# Substitutions in a minibinder against a NUDIX hydrolase

A tyrosine on a helix, offering both an aromatic face and a hydroxyl group, marked this site on a NUDIX family hydrolase from Eremococcus coleocola. Charged helical residues, a strand and acidic loops completed the surface, which a 63-residue minibinder met with two helices.

Target sequence: MENNIKDMPFKNSERLIESKEIYNGAIISVHQAQMTWDHHQTVQRDIIHHQPAVAILAENSDHQVILVKQYRAAVDAYLFELPAGVIDYVDGQLEAPYAAAKRELEEETAFHTESLRQVMSFYVSPGYLDEMIYLFEAQGVRKVLDPLPKDEDEFIELAFFDREAIASLLDDGQIIDAKTIIGLQYWLNKQEN

Starting binder sequence: MTKEQKQQLEYIVESAESLIRRYISTASNPKSTEEQIERAARWLERSLKSDLKELKALVESIQ

Predicted structure:
């Protein structure tokens, strides 16, 4: 159980004076932190904790990227996104991001990947949220007959796009999820080199 | 060994450890159904085969 406190970077900060958990939900917790700031100032920060996540850039055998379309309640919209999901705790230990990426890809799309390469990692909105996303590129994806099940409360549709279609979607502002923009721009730029 | 190769090796090792831990957690959970355990076993098998295939490729790339 040592890892839960250490998984919140702000709790390990030398700047932290005190903090209070004010909400603990299914996927986030909210904390009020009193921090030292430049030149002996103190400030209060509202900080949302979210476990790290993976996102997977996967191309099928027809050279189309695999996206999911899902409803996002926070913005009341259906969005095109890379397959992605939270890295689990298993027996008190955080799942390896590489394993989480294989699992989330299969759960959301029914595709299995032969190999993964981590392309980059980034914070989503570090002004108040500590979520880190690990972006992986998958190689050798194939659809499987007995995939891992999706969560019962998720509705996810698959979408497949070639590079020309993705370039158009990006240009037209139809991809507005940050991790997905990042991954798709990476995908398009690989072919120019 | 290049830095990129070492990082890939570390990822493969960590992946294999996580896959095994998840299977054991599922198989030892009294709430798991036989179907859940069998599905977990099949997923473990295909994912470890993928990790081993990657490891073999990495070994071939090392001079």
């Amino acid at each position: 159980m040592e890892n839960n406190i250490k998984d919140m970077p702000f709790k390990n900060s030398e700047r932290l004076i005190e903090s209070k958990e004010i909400y603990n939900g299914a996927i986030i917790s909210v904390h009020q932190a009193q921090m030292t700031w430049d030149h002996h100032q103190t400030v209060q920060r509202d900080i949302i904790h979210h476990q790290p996540a993976v996102a997977i850039l996967a191309e099928n055998s027809d050279h189309q990227v695999i996206l999911v379309k899902q409803y996002r309640a926070a913005v009341d919209a259906y969005l095109f996104e890379l397959p992605a999901g939270v890295i689990d705790y298993v027996d008190g230990q955080l799942e390896a991001p590489y394993a989480a990426a294989k699992r989330e890809l299969e759960e959301e799309t029914a595709f299995h990947t032969e190999s993964l390469r981590q392309v980059m990692s980034f914070y989503v909105s570090p002004g108040y949220l500590d979520e880190m996303i690990y972006l992986f590129e998958a190689q050798g994806v194939r659809k499987v007959l007995d995939p891992l099940p999706k969560d019962e409360d998720e509705f996810i549709e698959l979408a497949f796009f070639d590079r020309e279609a993705i370039a158009s979607l990006l240009d037209d502002g139809q991809i507005i999820d940050a991790k997905t923009i990042i991954g798709l721009q990476y995908w398009l730029n690989k072919q120019e080199n | 060994m290049t830095k990129e190769q070492k990082q890939q090796l570390e990822y493969i090792v960590e992946s294999a450890e996580s896959l095994i831990r998840r299977y054991i957690s599922t198989a030892s959970n009294p709430k798991s159904t036989e179907e859940q355990i069998e599905r977990a076993a099949r997923w473990l098998e295909r994912s470890l085969k993928s990790d081993l295939k990657e490891l073999k490729a990495l070994v071939e790339s090392i001079q």

All structures and binding effects described here were computed, not measured. Each design was made from, and compared with, the best one so far, called the working design. Residues numbered up to 63 are the binder's, and higher numbers, such as that tyrosine, Y98, are the target's.

## Y11V

Binder Y11, on helix 1, lay against target Y98 and Q118 and hydrogen-bonded to the latter. Carrying Y11V, the binder was predicted to bind better than the starting design, and it became the working design.

Valine still touched Y98 but no longer reached Q118, and binder Q8 lost its hydrogen bond to Y98. These losses did not explain the gain, though they suggested that the large ring was dispensable.

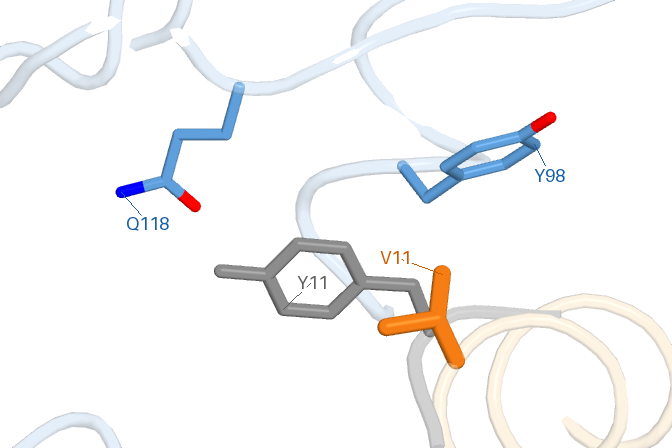
Y11V beside target Y98 and Q118, with the old side chain in gray, the new one in orange and target residues in blue. Here and below, any dashes link polar atoms that lie close in one sampled model; the discussion ignores those that don't recur across predictions.

## R39Y/S47D

On helix 2, R39 rested on target loop residues L148 and P149, while S47 grazed K102 and H112. For predicted binding, R39Y/S47D was very harmful.

The binder could not be placed reliably on the target, leaving no new contacts to read. This pair alone could not show which substitution was responsible.

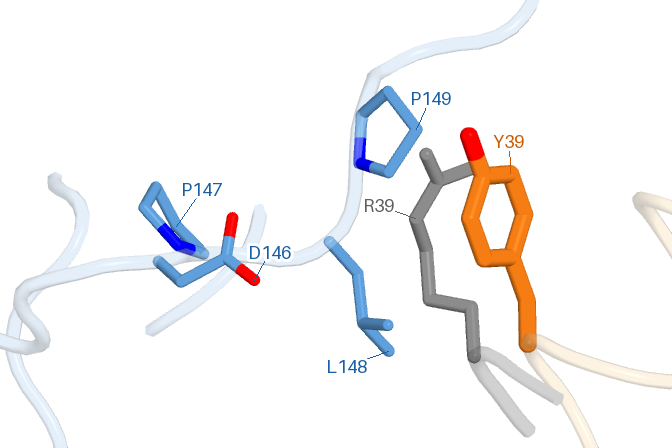
R39Y near target D146, P147, L148 and P149.

## S47D

Made alone, S47D put a negative charge in place of the serine that skimmed target K102 and H112. The change hurt predicted binding.

Aspartate only brushed H112 and formed no salt bridge with K102. Elsewhere, binder R21 and S50 gained contacts, while L19 left A99 and R46 left V144. A carboxylate is costly to strip of water, and here it may have found too little in return.

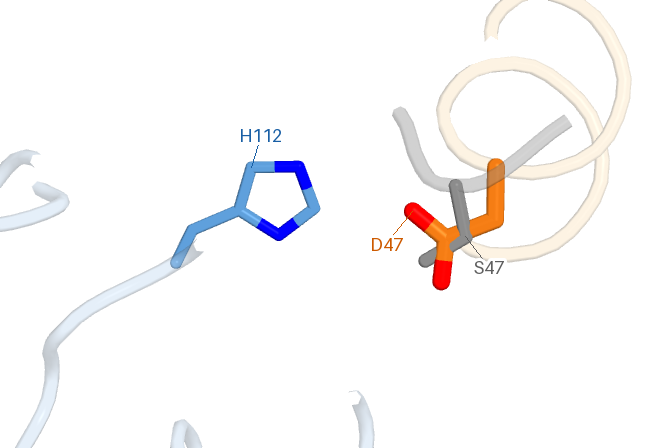
S47D next to target H112.

## R22N

R22, on helix 1, formed salt bridges with target D88 and E95, despite lying against the similarly charged R103. As a result of R22N, much predicted affinity was lost.

No dependable model of the complex emerged. Short, neutral asparagine probably could not replace arginine's long reach to the acidic loop.

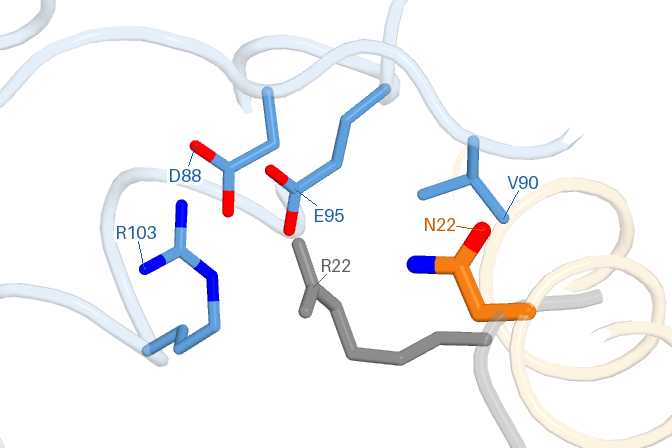
R22N among target D88, V90, E95 and R103.

## L19F/E54M

L19, on helix 1, touched target A99, while E54, on helix 2, hydrogen-bonded to Y98 and leaned on S115. Against the target, the L19F/E54M form was predicted to perform far worse than the working design.

F19 contacted A99 and K102, and M54 lay against Y98 and S115 without the hydrogen bond. Binder K53 gained a salt bridge to E114, but S18 lost its packing against A96 and S25 its bond to D91. Crowding at position 19 or lost polarity at 54 could have contributed.

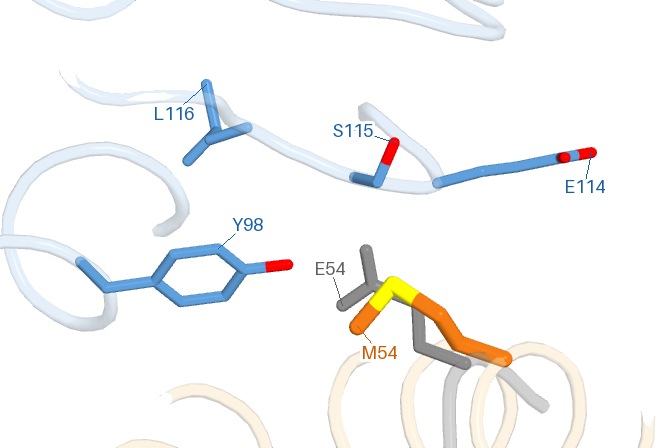
E54M with target Y98, E114, S115 and L116.

## R21N/R39Y

R21, on helix 1, touched and hydrogen-bonded to target Q93, and R39 lay across L148 and P149. Carrying R21N/R39Y, the binder was expected to bind worse than the working design.

N21 bonded to the V90 backbone, and Y39 kept the loop packing while adding a hydrogen bond to E107. However, bonds from binder S25 to D91 and from W43 to E106 disappeared. The new contacts apparently did not repay the losses, which included positive charge near acidic loops.

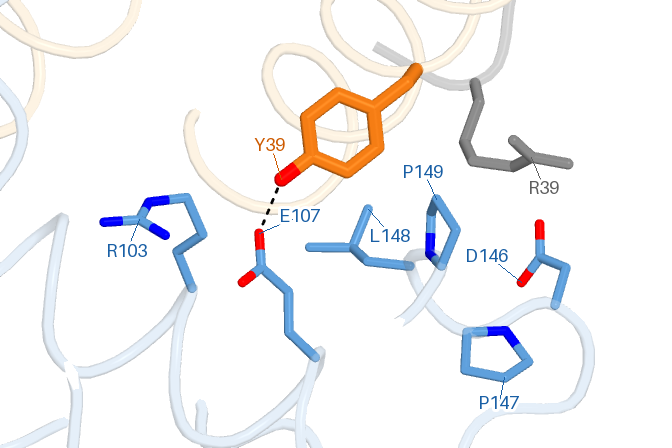
R39Y with target R103, E107 and the loop from D146 to P149.

## R22H

R22H placed a histidine where arginine had bridged target D88 and E95. For modelled binding, the substitution was very harmful.

Histidine made only glancing contact with V90, and the salt bridges vanished. Like asparagine, it is shorter than arginine, and it is mostly uncharged, so both results pointed to a need for reach and positive charge.

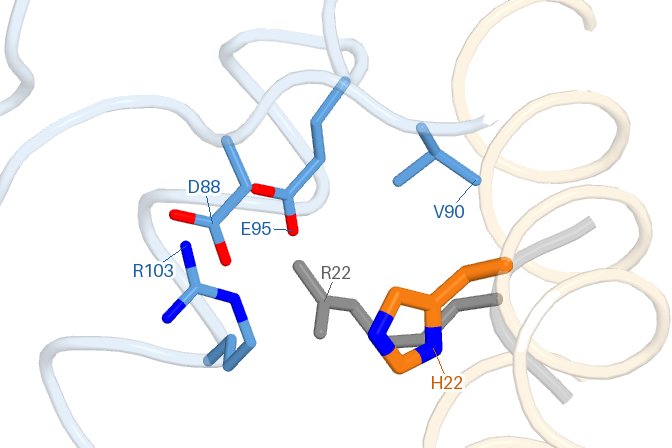
R22H among target D88, V90, E95 and R103.

## V11D/S50F

V11 touched target Y98, while S50, on helix 2, hydrogen-bonded to K102 and contacted E114. The V11D/S50F change helped predicted binding, and both substitutions entered the working design.

D11 stayed against Y98, while F50 settled among Y98, K102 and the strand from T113 to L116. Binder Q8 regained hydrogen bonds to Y98 and the L116 backbone, although W43 lost its bond to E106. The phenyl ring plausibly filled space that serine had left open, but its effect was not separated from that of D11.

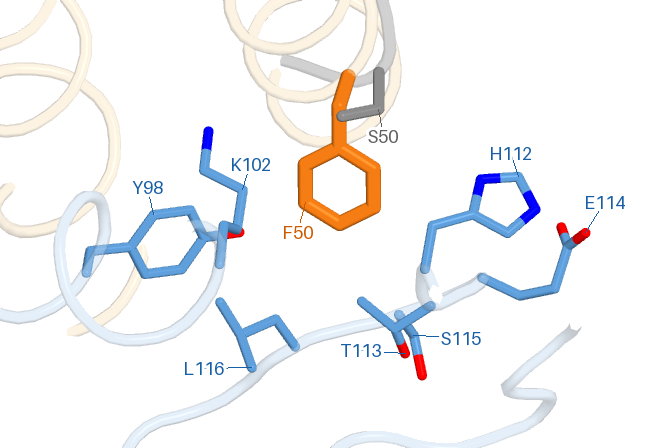
S50F with target Y98, K102 and residues H112 to L116.

## Q8S

Q8S shortened the helix 1 glutamine that hydrogen-bonded to target Y98 and the L116 backbone. As a result, predicted affinity was lost.

Serine made no lasting contact with the target. Although it can form hydrogen bonds, it was probably too short to span this gap.

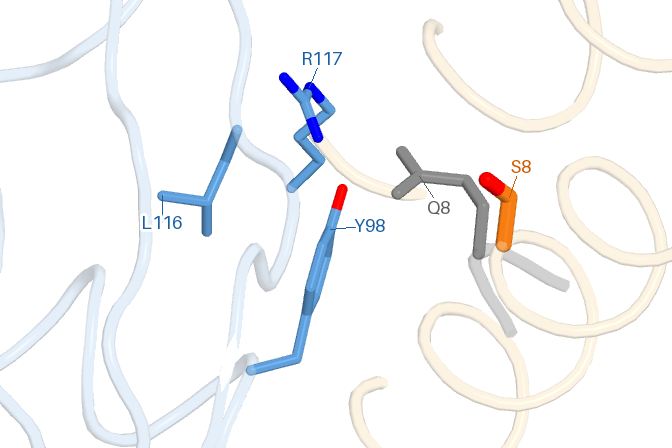
Q8S near target Y98, L116 and R117.

## L19Q/R21E

L19 sat against target A99, while R21 lay along D91 and Q93, hydrogen-bonding to Q93 and the backbone of V90 and L94. The L19Q/R21E form performed far worse than the working design in the predictions.

Its position on the target was uncertain. Glutamate cannot donate arginine's hydrogen bonds and may have been repelled by the acidic loop, while glutamine may have weakened a nonpolar contact.

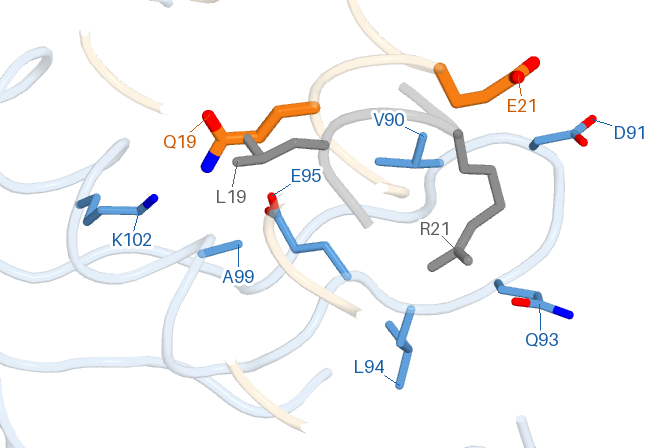
L19Q/R21E with target V90, D91, Q93, L94, E95, A99 and K102.

## F50S/D51N

F50 nestled between target Y98, K102 and the strand, and its neighbor D51 formed a salt bridge with K102. Carrying F50S/D51N, the binder was predicted to bind worse than the working design.

Serine retained only the E114 contact, N51 scarcely reached Y98 and K102, and Q8 lost its hydrogen bonds. This fitted a useful role for the ring, but removing the salt bridge could also have caused the decline.

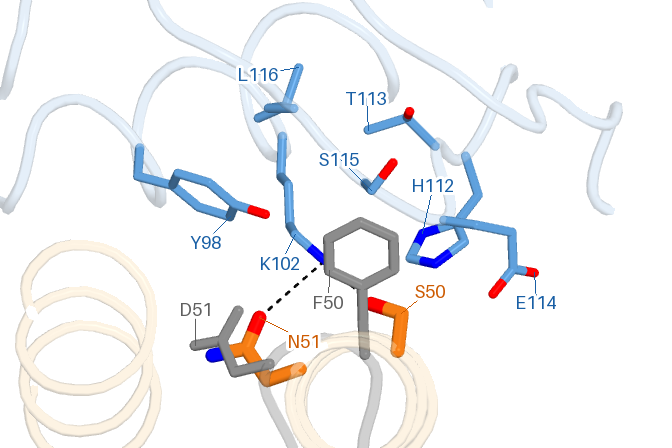
F50S/D51N with target Y98, K102 and residues H112 to L116.

## W43E

W43, on helix 2, spread across target K102, R103, E106 and L148. For computed binding, W43E was harmful.

Glutamate kept contact with R103 and L148 and formed a salt bridge with R103, but it also approached the negative E95. The new ion pair probably could not offset that repulsion and the loss of tryptophan's broad surface, which can cover the carbon stems of charged side chains.

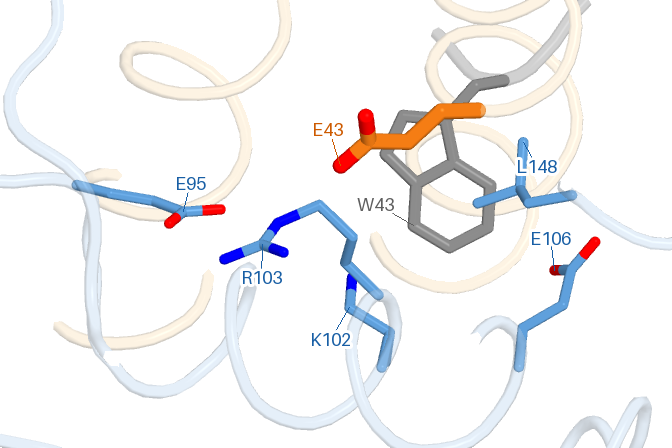
W43E with target E95, K102, R103, E106 and L148.

## I12Q/R46E

I12, on helix 1, leaned on target Y98, and R46, on helix 2, made a salt bridge with E106. The I12Q/R46E change hurt predicted binding severely.

No trustworthy arrangement of the complex was found. Reversing the charge facing E106 was a plausible cause, as was putting a polar group against Y98 in place of isoleucine.

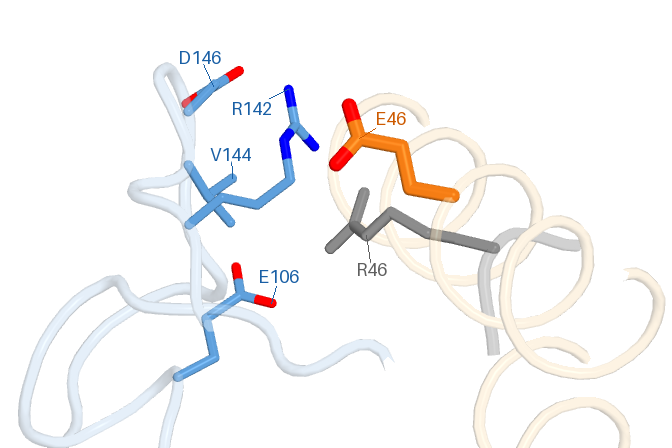
R46E near target E106, R142, V144 and D146.

## S18E/E54H

S18, on helix 1, sat against target A96 and bonded to its backbone, whereas E54 now only skirted Y98 and the strand. As a result of S18E/E54H, predicted affinity fell sharply.

The model was too uncertain to assign new contacts. Glutamate may have been too large for serine's place and too close to acidic E95, though the histidine could not be ruled out.

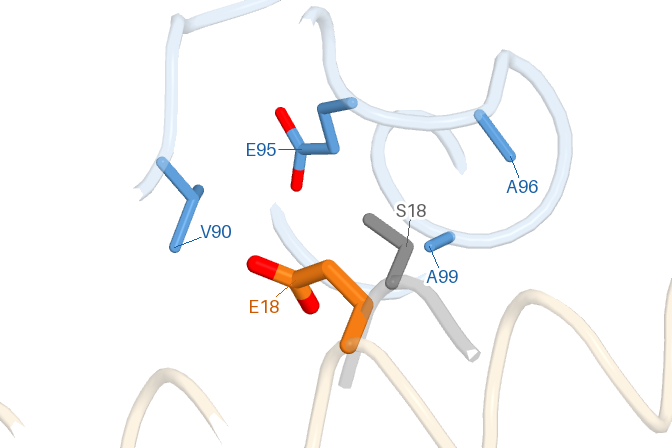
S18E with target V90, E95, A96 and A99.

## W43F/D51N

W43 covered target K102, R103, E106 and L148, and D51 paired with the charge of K102. Against the target, the W43F/D51N form was computed to perform far worse than the working design.

Phenylalanine touched the same residues as tryptophan, and N51 replaced the salt bridge with a hydrogen bond. On helix 1, Q8 lost its hydrogen bonds and S15 left Y98. The smaller ring, the missing charge or both may have shifted how the binder sat.

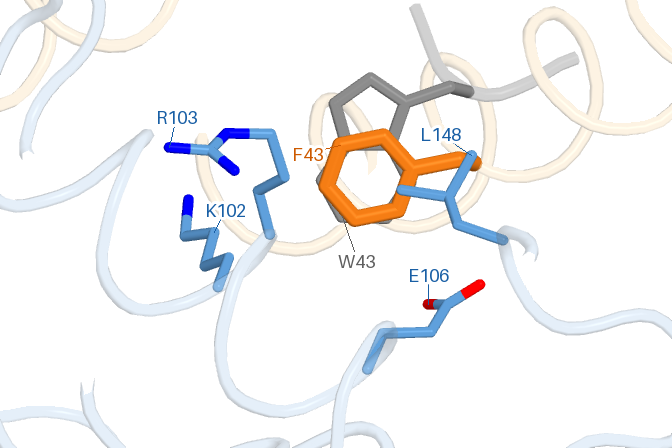
W43F with target K102, R103, E106 and L148.

## The final design: Y11D/S50F

The best design overall arose from Y11V followed by V11D/S50F. It was predicted to bind far better than the start, with a confidently modelled interface.

Final binder sequence: MTKEQKQQLEDIVESAESLIRRYISTASNPKSTEEQIERAARWLERSLKFDLKELKALVESIQ

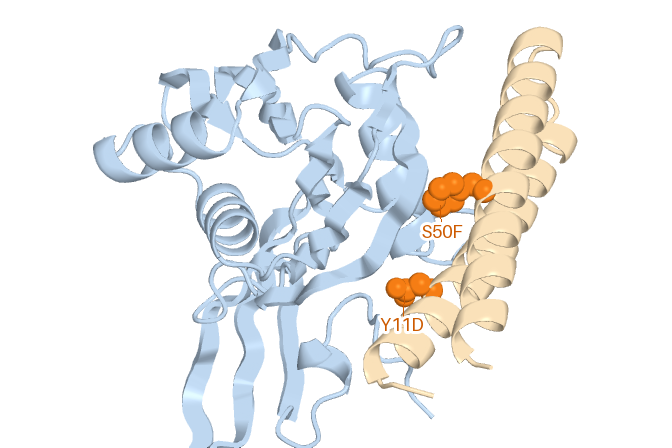
The final complex, with the target in pale blue, the binder in pale orange and the changed side chains, D11 and F50, as orange spheres.

## What this target wanted from a binder

Around target Y98, the predictions favored a glutamine at binder position 8, long enough to reach the strand backbone, and something smaller than tyrosine at 11. Phenylalanine at 50 was favored alongside D11, and tryptophan at 43 supplied broad packing over the target helix.

At the acidic loop, the clearest preference was for a long, positive side chain at 22. Evidence from paired substitutions was less direct, but supported keeping positive R21 and R46, negative D51 opposite target K102, small S18, and aliphatic I12 and L19.

The predictions argued against shortening Q8 or R22 and against acids at 43 or 47 and, more tentatively, at 18, 21 or 46. A new hydrogen bond or salt bridge was not enough by itself to improve a design, and had to be weighed against the packing and charge pairing it displaced.